The binder covers a patch of limonene-1,2-epoxide hydrolase where a loop and a short strand run into a largely nonpolar helical surface, next to the end of the target chain. The binder itself is a helical miniprotein of 90 residues.

Target sequence: MNSPANGTKATVERYLRAIADRDAPTVLELLADDVEFRIAGDHPVSGTWKGRDAVVGGFLLPLGELFDPDAGYTIEVRSMIADGEQVAVECLSRSVTKDKVPYENAIVSVYTVADGRITRMHEYFDTAYFTKTLAAR

Starting binder: MELKMSFSDLLEDLAEEIFGSDPEYLEKFEEIKKNAKNEFDLMMRFKELFVEYKLENGDENKSKEELRDIFNEYLRDEIKYREKLLEEEQ

In silico complex, binder last:
Amino acid sequence: MNSPANGTKATVERYLRAIADRDAPTVLELLADDVEFRIAGDHPVSGTWKGRDAVVGGFLLPLGELFDPDAGYTIEVRSMIADGEQVAVECLSRSVTKDKVPYENAIVSVYTVADGRITRMHEYFDTAYFTKTLAAR
Amino acid sequence: MELKMSFSDLLEDLAEEIFGSDPEYLEKFEEIKKNAKNEFDLMMRFKELFVEYKLENGDENKSKEELRDIFNEYLRDEIKYREKLLEEEQ
């Protein structure tokens, strides 16, 4: 029988692959209905999104529309540290915007997993970089 | 279908719900629509306009972070409402 940390890592790995592959059915399967998504910082992108519909419809889908679908979207996992139901992931997310601007965002995310579904995602990244790259001045 | 309306259409409906009794803020929303680079930028600018609106009306001592969270809740409720309408249409 696998330890909780192994199942937690596997759930998060599956999620990250689904995000990179734009596999919406798998994303919806892996997010708890009451998932909490938080982006840290004093910035308009920051804040808490509560519920799978808000996370997908209010953040993931609109963000995904910024990127050139032909460029792909990659998530390079650099480290993954699990303890119990939590996994901390250090990664680099890469793509190219529809305006042909290269995008590379270094992110640390802390996931909480219960019953094979993600219940909490707290993300930390450079919000100033995000704005300079993805929004008008 | 996907979504029956664009994300910007959803944001426009939400702006009418939030600012509907305040012509000044509806006009400010129209300005950010013209200036936004994309729909995600529009959402971020709208969220900041919402924060400004709440702070200027003087009846809340909430932090910017709390107000951004409240905006996200309004957006969630609008998304849920749209999804229920689609389900009722079969």

All structures and binding effects described here are computed predictions, and none has been measured in a laboratory. Each candidate is made from, and compared with, the best design so far, called the parent. Target residues are always labelled as such, and all others belong to the binder.

Candidate 1 carries F7L+K37N+E48S. F7 rests on target G58 and P62, K37 on target A135, and E48 on target P44. How do three smaller side chains fare?

Result: The candidate is predicted to bind worse, so the starting design remains the parent. N37 gains a hydrogen bond to the backbone of target A135, but L7 loses target G58 and S48 hardly reaches target P44. Thinner packing may outweigh the new bond.

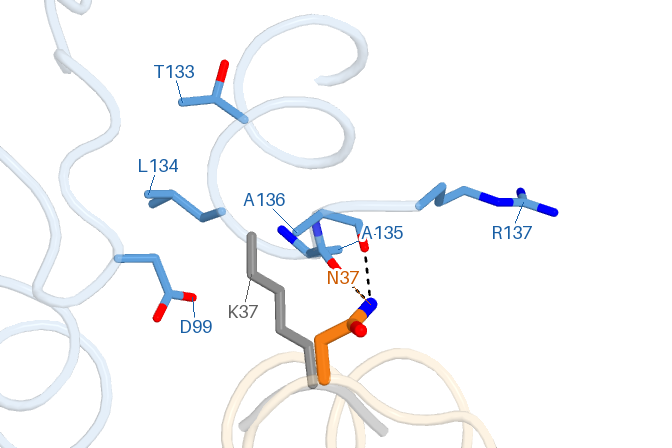
K37N near target A135 and A136, with the old side chain gray, the new one orange and target residues blue. Throughout, dashed lines are the polar contacts of just the one model drawn; the text follows the consensus of the predictions, so the two can differ.

Candidate 2 makes the single edit F7Y. What does a hydroxyl do for the ring lying against target G58 and P62?

Result: The edit is predicted to be beneficial, and this candidate becomes the parent. Y7 keeps both contacts and adds a hydrogen bond to the backbone of target G58. Glycine leaves its backbone accessible, which probably suits tyrosine in this setting.

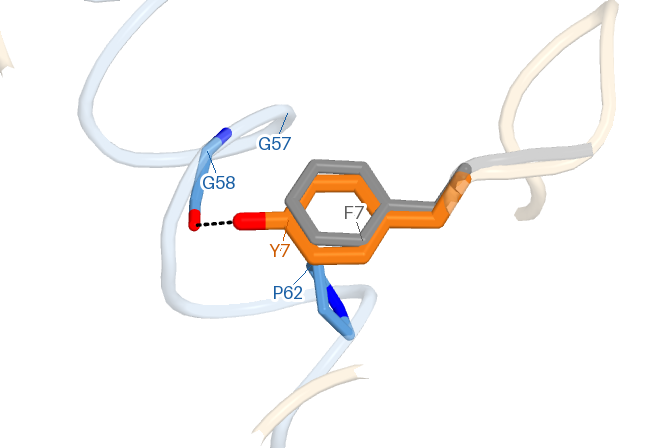
F7Y beside target G57, G58 and P62.

Candidate 3 is D41N+E48Q+E83M. D41 touches target A135 and hydrogen-bonds to the backbone of target A136, E48 meets target P44, and E83 sits near the like charge of target D53. What follows from removing three acids?

Result: Binding is predicted to be weaker. M83 lies against target D53 and Q48 keeps target P44, while N41 bonds to the backbone of target A135 instead. Positions 37 and 41 both stop packing against that alanine, which may cost more than the relief of repulsion gains.

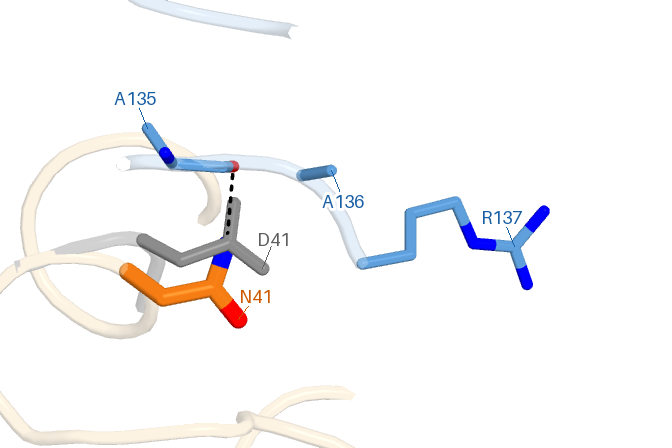
D41N with target A135, A136 and R137.

Candidate 4 combines D41Q+M44L+K80T. D41 contacts target A135 and A136, M44 nestles against target P44, V45 and F130, and K80 grazes target D53. Does the prediction move?

Result: The set is predicted to be neutral, and the parent stays. Q41 touches target A135 and bonds to its backbone, T80 remains marginal, and L44 keeps target P44 and V45 but not target F130. Leucine seems an adequate nonpolar substitute.

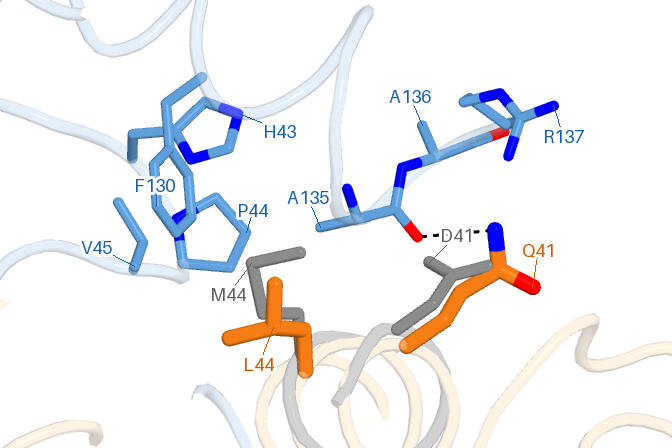
M44L and D41Q near target P44, V45, F130 and A135.

Candidate 5 brings N38L+R45V+D69T. N38, R45 and D69 hydrogen-bond to the target backbone at L134, A136 and T48 respectively, and N38 also touches target L66. What happens when these side chains become less polar?

Result: The edits are predicted to be strongly deleterious. T69 keeps its bond and L38 still meets target L66, but the bonds to target L134 and A136 disappear. A looser hold on the end of the target chain is a plausible cause.

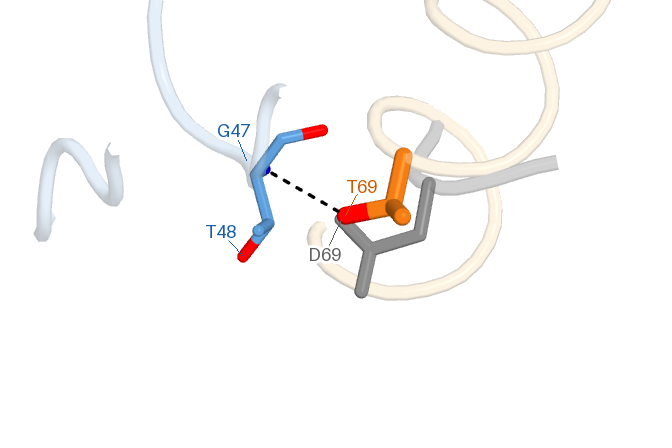
D69T next to target G47 and T48.

Candidate 6 has Y7F+R45N+E83R. Y7 bonds to the backbone of target G58, R45 to that of target A136, and E83 faces target D53. Where does the balance fall?

Result: This candidate is predicted to bind much more weakly. R83 forms a salt bridge with target D53, but F7 cannot make the tyrosine's bond and N45 has no lasting contact. The lost hydrogen bonds may dominate, though no edit is isolated.

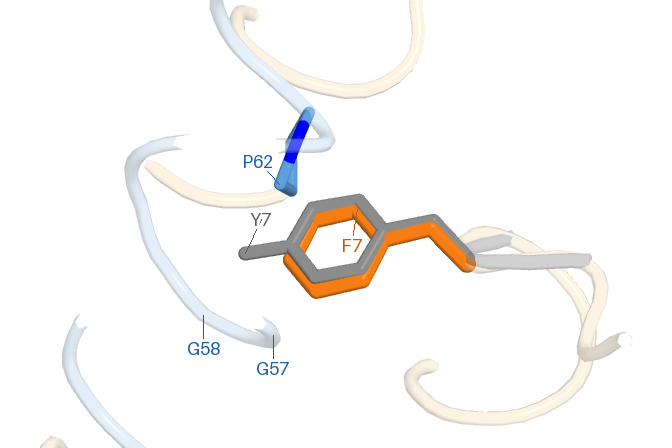
Y7F against target G57, G58 and P62.

Candidate 7 introduces M44A+N72P+R76A. M44 covers target P44, V45 and F130, N72 bonds to the backbone of target T48 and touches target W49, and R76 leans on target A54. How does the interface respond?

Result: The combination is predicted to be severely damaging. A44 reaches only target P44, and P72 keeps some packing without the hydrogen bond. Lost nonpolar contact probably contributes, as may the strain of a proline within the binder's fourth helix.

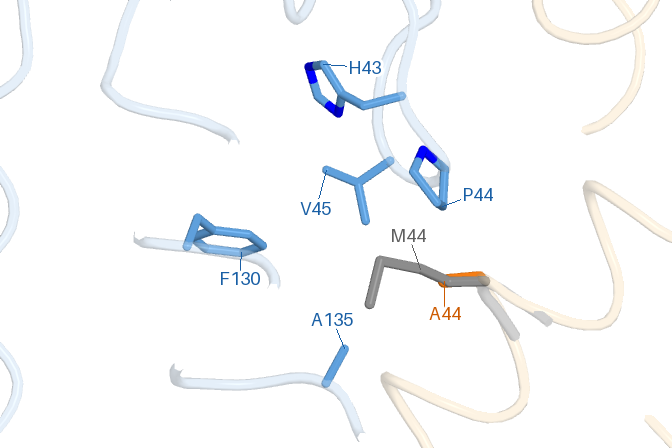
M44A facing target P44, V45 and F130.

Candidate 8 contains only M44H. What is the effect of histidine where methionine meets target P44, V45 and F130?

Result: Much weaker binding is predicted. H44 retains target P44 and V45 but misses target F130, and the neighboring F40 loses target V45. Leucine also gives up target F130 in the neutral candidate 4, so the likelier problem is a polar, rigid ring in a nonpolar spot.

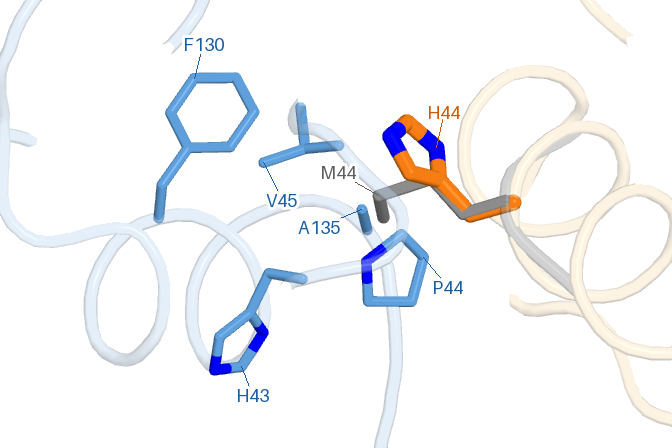
M44H among target H43, P44, V45 and F130.

Candidate 9 is N38S alone. This loop asparagine touches target L66 and bonds to the backbone of target L134. Does shortening it matter?

Result: The edit is predicted to be tolerated, with no clear gain, and is not kept. S38 only brushes the two target residues, suggesting that the asparagine's contacts are dispensable and that their loss does not by itself explain candidate 5.

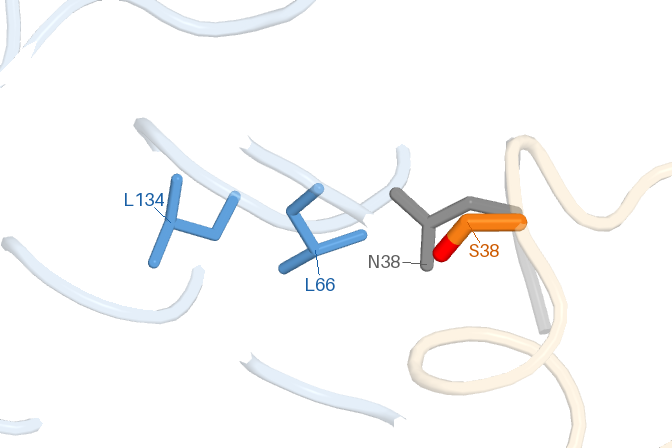
N38S near target L66 and L134.

Candidate 10 makes M1E+L75K+E83Q. M1 has no stable partner, L75 lies on target W49, and E83 is close to target D53. What comes of redistributing charge this way?

Result: The design is predicted to bind far worse. K75 leaves target W49 and bonds to the backbone of target G58, while E1 and Q83 make no lasting contact. Taking a nonpolar partner away from the tryptophan is the most plausible cost.

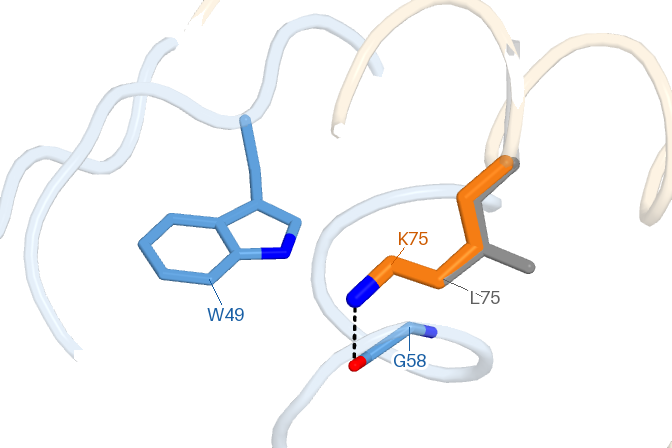
L75K with target W49 and G58.

Candidate 11 carries M1R+N38I+R45M. M1 is still unengaged, N38 contacts target L66 and L134, and R45 bonds to the backbone of target A136. How does it compare with the parent?

Result: It is predicted to bind much more weakly. I38 keeps only target L66, R1 and M45 find no stable partner, and the Y7 bond shifts to target G57. All three candidates that replace R45 fare badly, hinting that the arginine matters, although each includes other edits.

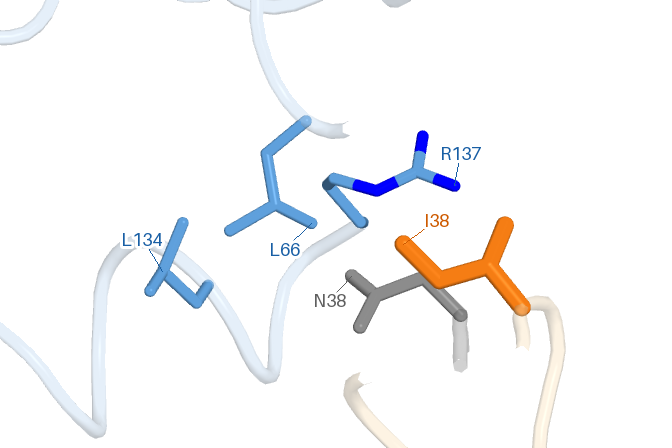
N38I beside target L66, L134 and R137.

Candidate 12 joins E30Q+M44L+E83R. E30, in the second helix, has no regular target contact, M44 sits on target P44, V45 and F130, and E83 neighbors target D53. What does this grouping do?

Result: It is predicted to be advantageous, and all three edits pass into the new parent. R83 forms a salt bridge with target D53, L44 holds target P44 and V45, and Q30 stays unengaged. Turning repulsion into attraction is the likely benefit, one that the other edits in candidate 6 may mask.

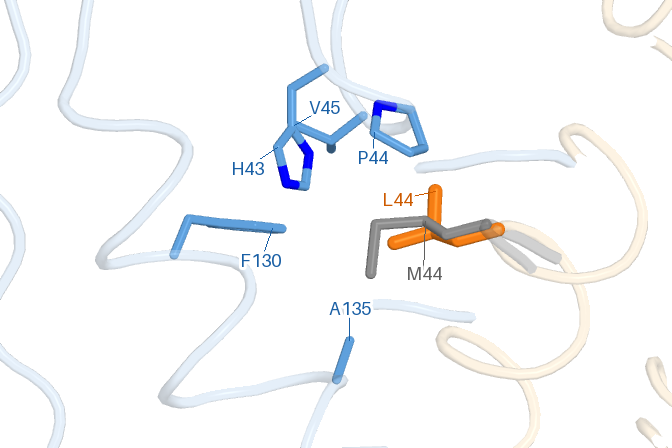
M44L over target P44, V45 and F130.

Candidate 13 is N38M+D41M+I79N. In this parent N38 contacts target L66 and L134, D41 touches target A135, and I79 rests on target G57. What happens when two sites become nonpolar and one polar?

Result: The edits are predicted to be highly damaging. The binder cannot be placed reliably on the target, so contacts offer no explanation. Losing the isoleucine's nonpolar surface is one possibility.

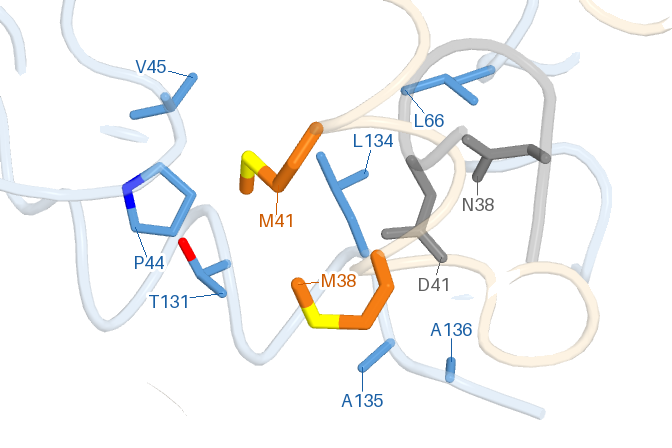
D41M and N38M near target L66, L134 and A135.

Candidate 14 has Y7F+K80T+L85K. Y7 lies on target G58 and P62 and bonds to the glycine's backbone, K80 now touches target D53, and L85 has no stable partner. Which way does this go?

Result: The set is predicted to be neutral and is not carried forward. F7 keeps its packing without the bond, T80 hydrogen-bonds to target D53, and K85 stays free. The new bond may offset the lost one, or the hydroxyl may matter less in this parent.

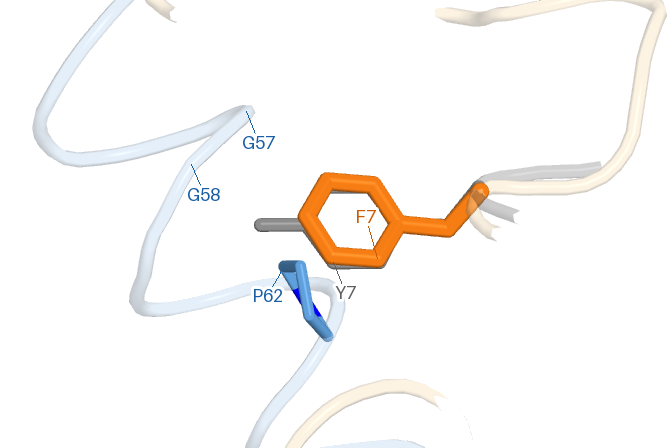
Y7F alongside target G57, G58 and P62.

Candidate 15 combines Y7V+E48Y+R76H. Y7 engages target G58 and P62, E48 meets target P44, and R76 touches target A54 while bonding to the backbone of target K50. What follows when one ring goes and two appear elsewhere?

Result: Far worse binding is predicted, with no dependable arrangement of the complex. Valine may be too short to replace the ring at position 7, but the cause remains open.

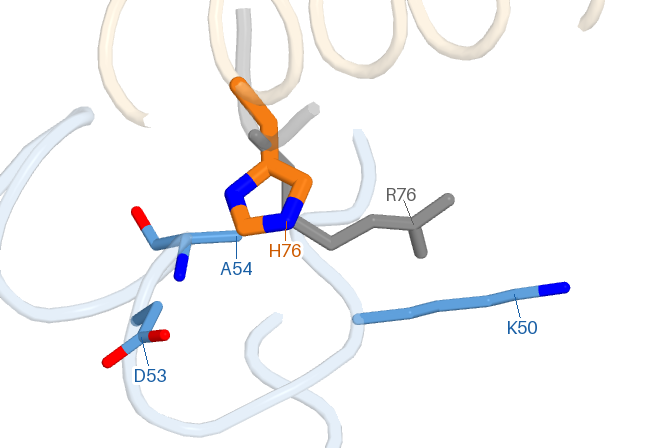
R76H with target K50, D53 and A54.

Candidate 16 brings Y7S+N38L+N72M. Besides their packing, Y7, N38 and N72 bond to the target backbone at G58, L134 and T48 respectively. How do the replacements perform?

Result: Together they are predicted to be strongly deleterious, and the binder's position becomes uncertain. Since candidate 9 does without the N38 bond, suspicion falls on the missing ring, the loss of N72 or the nonpolar bulk at position 38.

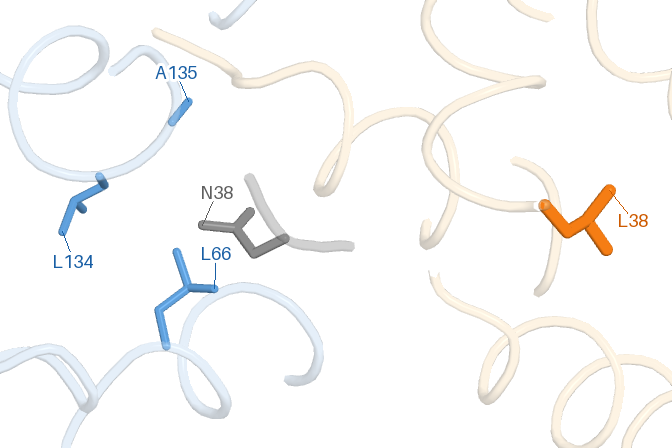
N38L near target L66, L134 and A135, with the candidate laid onto the parent's pose.

Candidate 17 makes L44I+N72D+K80R. L44 covers target P44 and V45, N72 contacts target T48 and W49, and K80 touches target D53. What do three swaps between related side chains produce?

Result: The candidate is predicted to bind much more weakly, and its contacts cannot be read with confidence. Aspartate lacks the asparagine's side-chain hydrogen-bond donor and adds a charge, which could upset the pairing with the backbone of target T48. The different branching of isoleucine might also contribute.

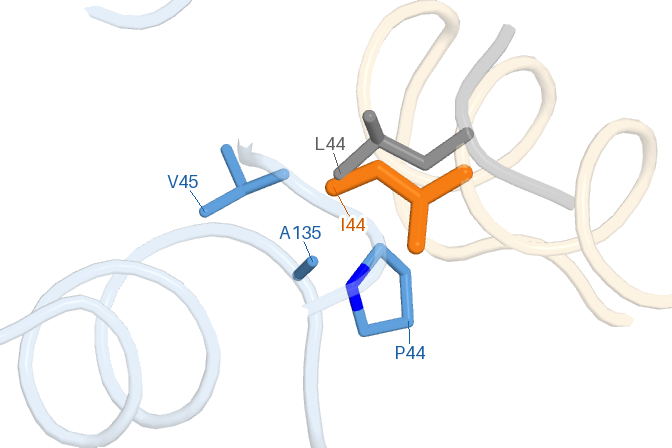
L44I next to target P44, V45 and A135.

Candidate 18 introduces N38S+R76G+L86E. N38 contacts target L66 and L134, R76 contacts target K50 and A54, and L86 has no regular partner. What is the effect of trimming two side chains and adding an acid?

Result: This design is predicted to bind more tightly and becomes the parent. S38 and G76 only skim target L66 and A54, and E86 stays unengaged. Elsewhere M1 gains target L28 and I79 gains target D53, while K37 and K80 lose contacts. The binder may settle a little differently, but the contacts do not clearly explain the gain.

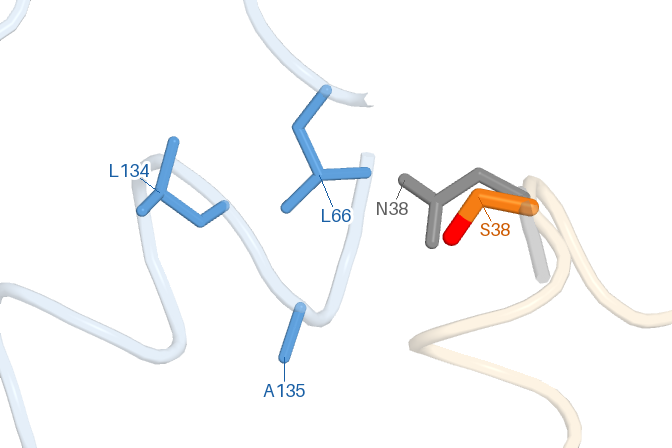
N38S by target L66, L134 and A135.

Candidate 19 is K47H+E48R+E65Q. K47 bonds to the backbone of target P44, E48 lies against the same proline, and E65 has no stable contact. How does this side of the interface take the changes?

Result: They are predicted to be very damaging, and the parent stands. H47 loses the bond, R48 keeps target P44, and Q65 makes only glancing contacts. R68 also slips off target P44, so a weakened grip on that target loop is a reasonable inference.

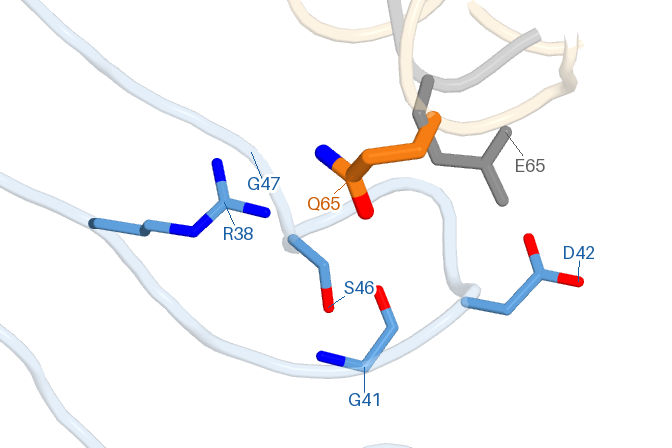
E65Q near target R38, G41, S46 and G47.

The best design overall is candidate 18, which carries F7Y+E30Q+N38S+M44L+R76G+E83R+L86E relative to the start. It is predicted to bind far better than the starting design, with a confidently modelled interface.

Final binder: MELKMSYSDLLEDLAEEIFGSDPEYLEKFQEIKKNAKSEFDLMLRFKELFVEYKLENGDENKSKEELRDIFNEYLGDEIKYRRKLEEEEQ

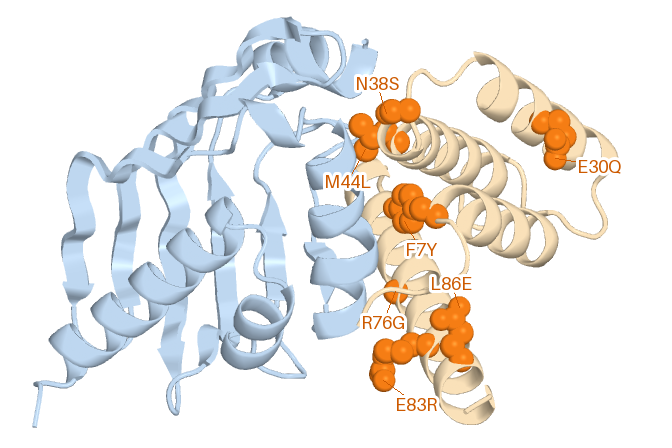
The whole final complex, with the target pale blue, the binder pale orange and side chains that differ from the start as orange spheres.

Against this target, the predictions favor a nonpolar center. F40, never edited, lies among target V45, F59, P62, L63, L66 and F130. Position 44 suits leucine or methionine against target P44 and V45, while M43 and L75 cover target W49 and I79 rests on target D53 and G57. Position 7 favors an aromatic ring over target G58 and P62, with tyrosine ahead of phenylalanine in the one direct comparison.

Around that center, the predictions favor polar side chains that reach the target backbone: K47 to target P44, and D69 and N72 to target T48. The target's acids are matched by arginines, R68 with target D42 and R83 with target D53. E48 adds packing on target P44, and R45 seems worth keeping, although its bond is not among the final contacts. Small residues are accepted at positions 38 and 76.

The clearest thing to avoid is histidine at position 44. On the less direct evidence of combined edits, the predictions also disfavor alanine there, nonaromatic residues at 7, large nonpolar residues at 38, polar residues at 75 or 79, and replacement of K47 or N72.